# Designing a minibinder against glutamate racemase

How does a small helical protein grip a surface made largely of short side chains? This site on glutamate racemase offers alanine, valine and proline on exposed helices, mixed with polar groups and charged glutamates. A binder has to cover the nonpolar patches while accommodating the charges beside them.

Target sequence: MAVALINPNSTAAMTATMTEVARHAAPELSIEGITSTKAPAAIQGPTDGAAAEPYLLELVSQTAAQGAEGIIIGCFDDTALLAASKRVPCPVVGIGQTAFHYAALRNWSFSVVTTLSVSVPVIEANIAAQGLTGFQRRVRASDVPVLELEHAPEAAAQRILQEALVAQEQDQIDALILGCAGMTTVVEKVRNALDIPVIDPVVCATQSLRWLLSR

Starting binder, 72 residues: SPEGNYDPAELRYAIALIEALARDVDRGELTEDEIEESAEAIREAYPGPPVDEPYERLDAAIERWRRRQARQ

In silico complex, binder last:
Amino acid sequence: MAVALINPNSTAAMTATMTEVARHAAPELSIEGITSTKAPAAIQGPTDGAAAEPYLLELVSQTAAQGAEGIIIGCFDDTALLAASKRVPCPVVGIGQTAFHYAALRNWSFSVVTTLSVSVPVIEANIAAQGLTGFQRRVRASDVPVLELEHAPEAAAQRILQEALVAQEQDQIDALILGCAGMTTVVEKVRNALDIPVIDPVVCATQSLRWLLSR
Amino acid sequence: SPEGNYDPAELRYAIALIEALARDVDRGELTEDEIEESAEAIREAYPGPPVDEPYERLDAAIERWRRRQARQ
């Protein structure tokens, strides 16, 4: 089955990392990673989301016209997910959307650790729009910009871990969601340090799409 | 979305986004530049009148924020 993973930002290294995680999660799917090369290099909050949206929607339309049977939007902010879903007949899922629903299916309360404070209202709105606020406890900024995950991964991992440990201690949660596609490089470090499940949104989106495409 | 063209899912999302920004402004989690840029981007994407009441709440939150900054 032909699946496209579209990264709404222009950072090709993030596309490659997400695509490799997705291929590992569902090796029977034919997954192609696509980078939105004209978009901002990072999406942090409503301004970046608005700037990325027209380029993402064009790629969604092109990808479906080329025969994609499913599309993953590879940004935790779920950039343009609602609009993208209306443009094409195939399933379109977001990595944020599917992570929230995975926790809900497990009856897990959750917190999110994301990058910057400007991203928090977008993520809170996405959870509310999916009808899942009853499962949410906190959406927390780590104050690690998206691009720092690429340029200084060890320092970024330490700050994300610090915020994840605070969430585990204070939020009374069953699970933690790592709220940026670029955090896949820190997943194992956070899992090794926490006593609760750590949810990988790229895996959630891939498995959800596998299910949606099955008979 | 132009006036009268919101479907229910889009309207629900727009309301949720405006209200989430207002809450985060009240929590003191955003800088002045982040507030201004986010509010501008959201208003361009989701114009009233269907969302005028949420924007009144956002404007009130921003006014409260400004008063806190002036008191320093």

All structures and binding outcomes here come from computation, and none has been measured. Each trial is compared with the parent, the best design up to that point.

## The two helices and the target's prolines

What does I42->A do in the binder's second helix? It is predicted to destabilize the complex and is not kept. Isoleucine rests against target P46, whereas alanine makes no lasting contact, probably because one methyl group cannot reach the proline ring.

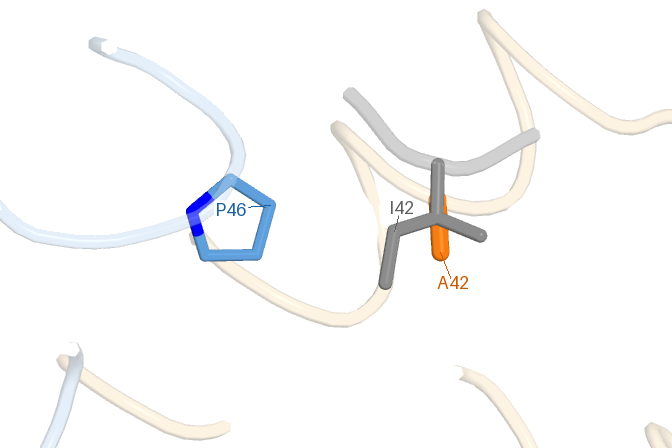
I42->A near target P46, with the old side chain gray, the new one orange and the target's residues blue. The close-ups each come from a single predicted structure, whose polar contacts are dashed; some don't hold up in repeat predictions, and the text doesn't count them.

How does L21->F fare in the first helix? The variant is predicted to bind more tightly and becomes the parent. Both side chains lie against target P121, so the contact changes are elsewhere. Binder E37 and S38 gain contacts with target T47, while binder E29 loses a backbone hydrogen bond to target S117 and binder A41 eases off target P46. The larger ring may adjust how the helices sit.

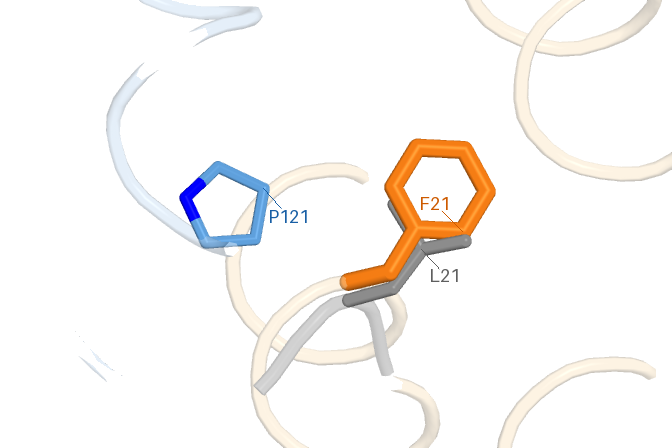
L21->F beside target P121.

## The first helix and the alanine patch

What follows from E10->D + Y13->R + R23->D, all in the first helix? Binding is predicted to be far weaker, with no reliable placement of the binder, so the parent stays. Binder Y13 had covered target A125, N126 and A129, binder R23 had paired with target E124, and binder E10 had only grazed target L82. Putting a charge on the alanine patch and an acid opposite a glutamate could both be costly, but their effects cannot be separated here.

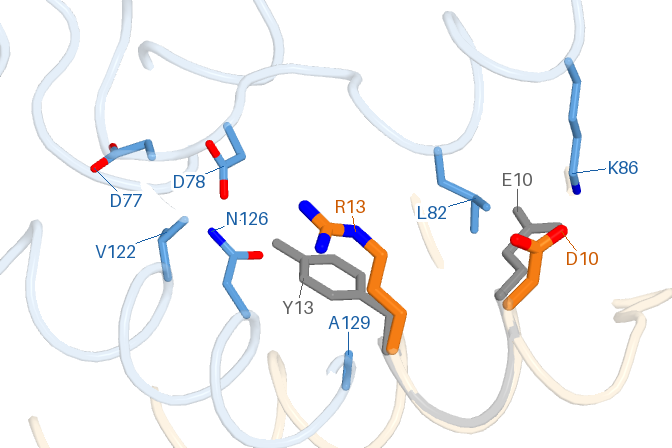
Y13->R and E10->D laid onto the parent's pose, with target residues including L82, K86, N126 and A129.

And Y13->V alone? It is predicted to destabilize the complex greatly and is dropped. The binder adopts another pose, with valine against target L165, V166 and E169. Valine is nonpolar, but seems too short to span the patch that the tyrosine ring covers.

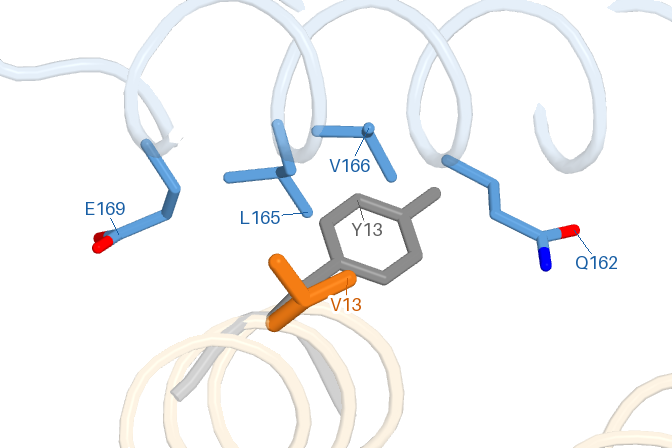
Y13->V with the parent laid onto the variant's pose, near target Q162, L165, V166 and E169.

## The second helix beside target T47 and E53

What comes of A41->V + E44->A + A45->K? Together they are predicted to stabilize the complex, and all three carry forward. Binder A41 had only brushed the target, whereas valine settles against target T47. The new lysine reaches target E53 to form a salt bridge, and binder position 44 makes no lasting contact either way. Binder A20 also gains target A125, although binder E37 and S38 release target T47. Added packing and charge pairing are plausible causes, but no one mutation can take the credit.

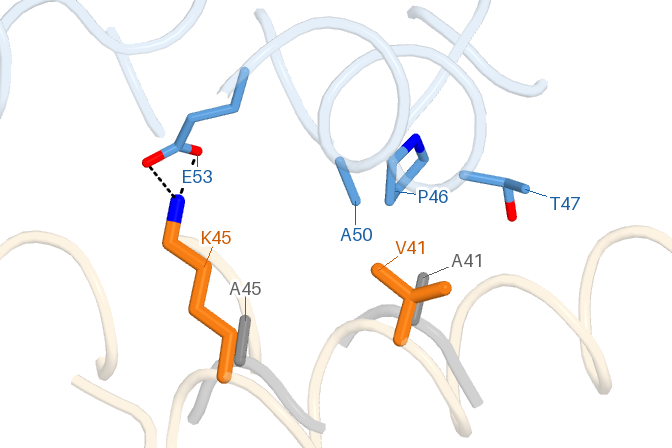
A41->V and A45->K with target P46, T47, A50 and E53.

## Nonpolar side chains along both helices

How does this parent respond to Y13->V? Once more the variant is predicted to bind far more weakly, and tyrosine stays. Position 13 again leaves target A125, N126 and A129 for L165, V166 and E169 in a different pose. The revised second helix apparently cannot make up for the missing ring.

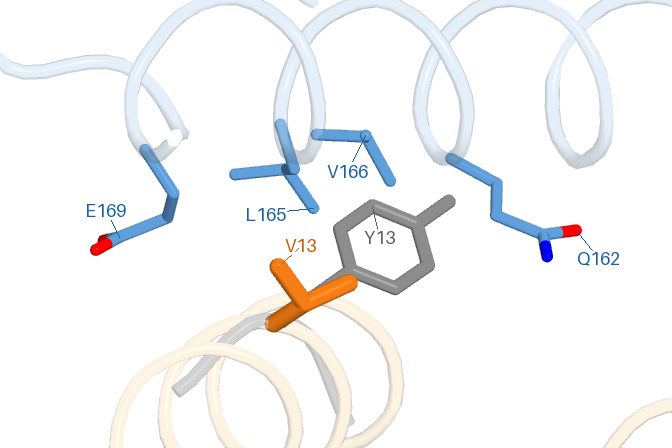
Y13->V near target Q162, L165, V166 and E169, with the parent superimposed on the variant's pose.

What about I42->A in this background? It is predicted to destabilize the complex severely and is rejected. Without the isoleucine against target P46, the binder has no dependable pose. Both trials at this position suggest that it needs more nonpolar bulk than alanine supplies.

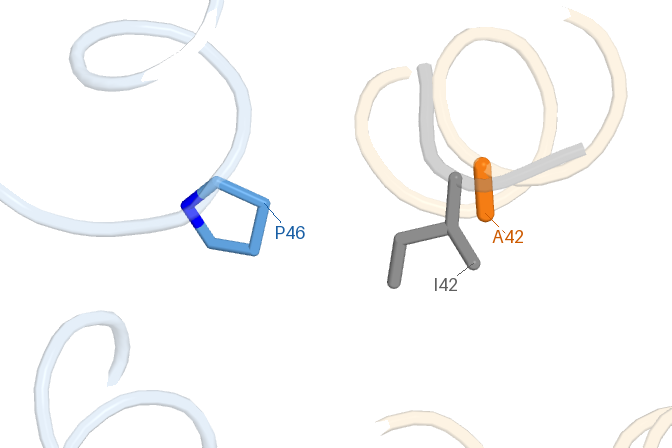
I42->A laid onto the parent's pose beside target P46.

Does I15->T matter in the first helix? Predicted binding is about the same, and the parent stands. Neither side chain touches the target consistently, which may be why the added hydroxyl is tolerated.

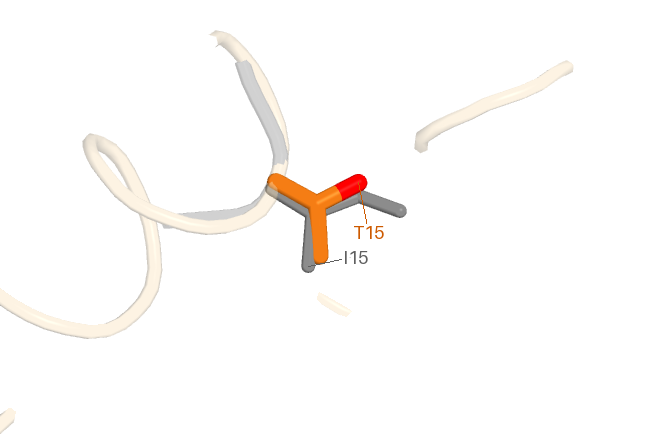
I15->T, with no target residue close enough to draw.

Where does E34->I lead in the second helix? The variant is predicted to bind more weakly and is set aside. Glutamate lies against target V118, but isoleucine meets target P46 in an altered pose. A glutamate can pack with its carbon stem while leaving its charge in water, an arrangement that branched isoleucine may be unable to copy.

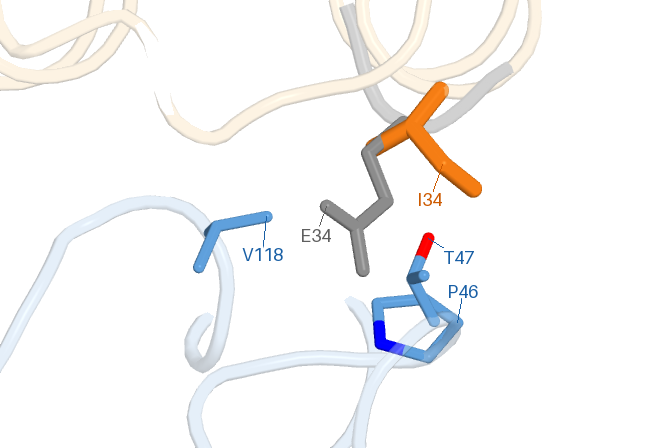
E34->I with the parent laid onto the variant's pose, near target P46, T47 and V118.

What happens with the reversal F21->L? The complex is predicted to be about as stable as before, so phenylalanine remains. Either residue contacts target P121. The ring's earlier advantage seems to depend on the rest of the binder, and the contacts do not show why.

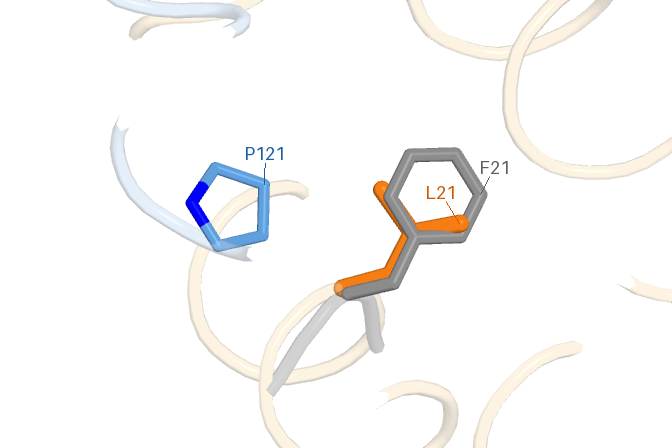
F21->L beside target P121.

## Along the target helix from S117 to A129

What is the effect of R12->W + R23->K + E34->R? The set is predicted to destabilize the complex greatly and is discarded. Binder R12 had donated a hydrogen bond to the backbone of target A129, whereas tryptophan finds no steady partner. In the changed pose, binder position 23 skims target S117 instead of E124, and position 34 trades target V118 for a salt bridge with target D48. A new salt bridge thus need not mean a better design, though the blame cannot be assigned to one mutation.

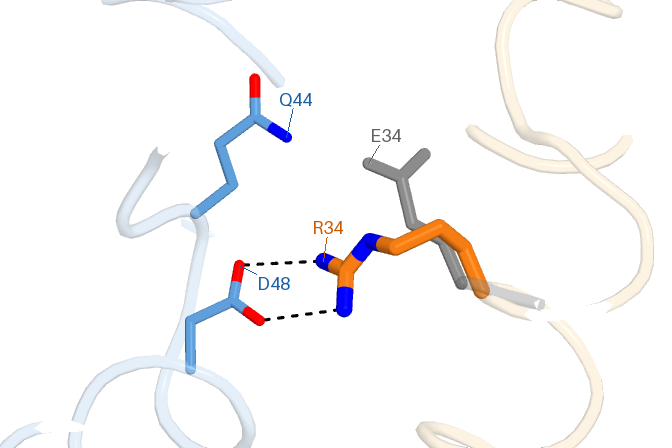
E34->R with the parent laid onto the variant's pose, near target Q44 and D48.

How does L17->V + R27->Q + L30->I turn out? The variant is predicted to bind much more weakly, with no trustworthy pose, and is not retained. In the parent, binder L17 covers target V122 and A125, binder R27 pairs with target E124, and L30 in the binder's loop touches target S117 and V118. These mutations look mild, but they shorten one side chain, neutralize another and move a branch point in the third. Any of them might spoil the fit.

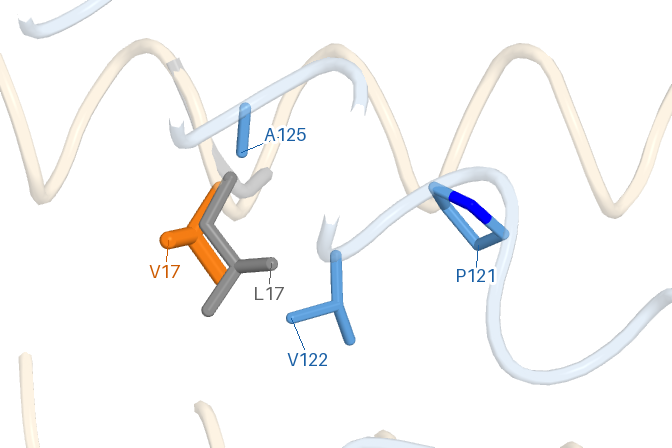
L17->V with target P121, V122 and A125.

## Around target L82, P46 and E124

What does A9->M bring to the start of the first helix? Predicted stability is essentially unchanged, and alanine stays. Both residues touch target L82. Binder R12 gains packing against target A129 and binder R23 pairs with target E124, but binder A20 loses target A125. There appears to be room for methionine without much reward for it.

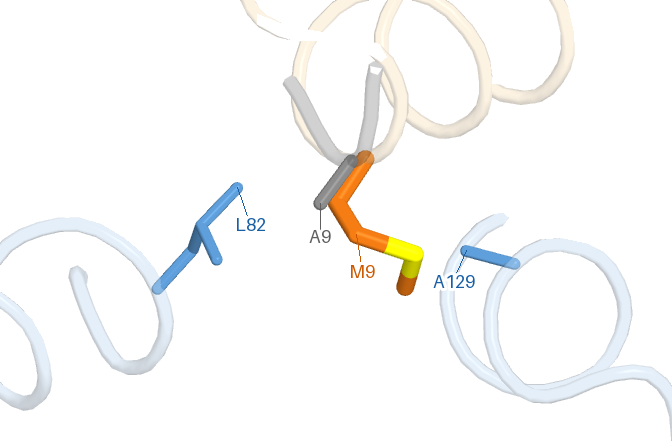
A9->M with target L82 and A129.

How does the second helix take S38->Y? This mutation is predicted to destabilize the complex, so serine remains. Serine touches only target P46, while tyrosine also reaches target V118 and P121 and hydrogen-bonds to the backbone of target V122. Binder E37 and V41 gain contacts too, but binder A20, F21 and I42 lose their hold on target A125, P121 and P46, respectively. The bulky ring may make its contacts by displacing its neighbors.

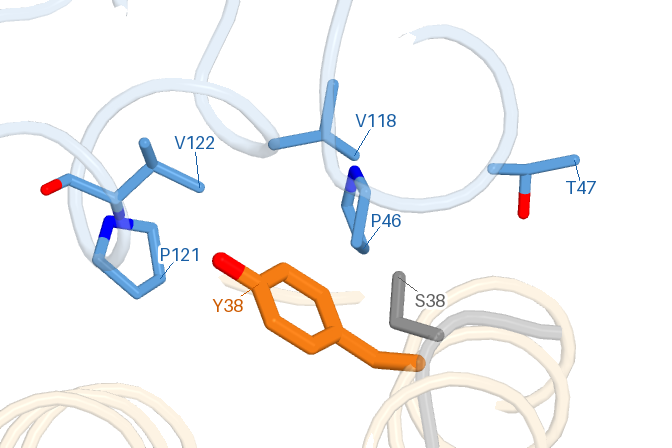
S38->Y among target P46, T47, V118, P121 and V122.

What does D24->S change in the first helix? The variant is predicted to bind more tightly and becomes the parent. Aspartate touches target P121 but holds a negative charge near target E124. Serine keeps the contact without the charge, and binder R23 forms a salt bridge with that glutamate. Relief of repulsion is a likely explanation, even though binder R12 loses its hydrogen bond to target A129.

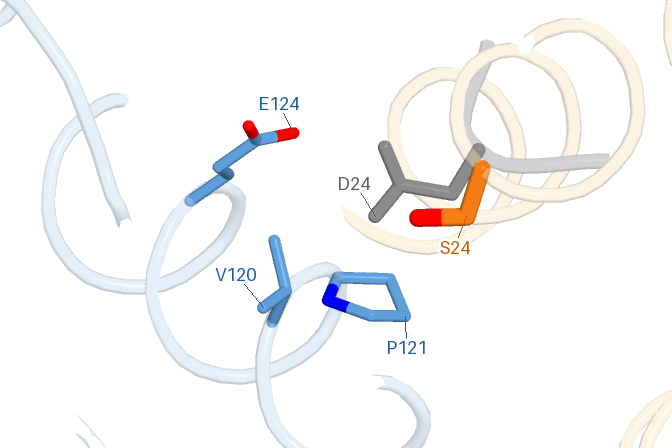
D24->S with target V120, P121 and E124.

## The whole interface

The best design carries L21->F + D24->S + A41->V + E44->A + A45->K. It is predicted to bind far more tightly than the starting binder, with a confidently modelled interface.

Final sequence: SPEGNYDPAELRYAIALIEAFARSVDRGELTEDEIEESAEVIRAKYPGPPVDEPYERLDAAIERWRRRQARQ

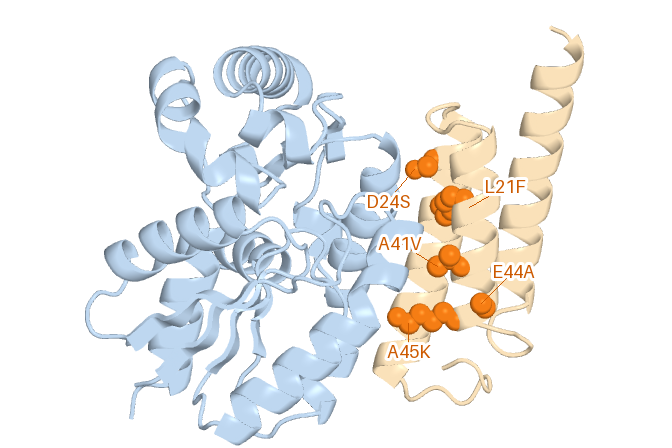
The final complex, with the target pale blue, the binder pale orange and side chains that differ from the start as orange spheres.

The predictions favor a binder that supplies the bulk this surface lacks: a broad ring such as Y13 over target A125, N126 and A129, a substantial nonpolar residue such as I42 on target P46, and phenylalanine or leucine at position 21 on target P121. Binder L17, L30 and V41 extend this packing, although they were changed only in groups.

Around these contacts, the predictions favor complementary charge: binder R23 and R27 facing target E124 with a small neutral residue at position 24, binder K45 facing target E53, and the untested binder D7 facing target K86. They disfavor shrinking binder positions 13 or 42, crowding position 38 with a large ring, or replacing binder E34 with isoleucine.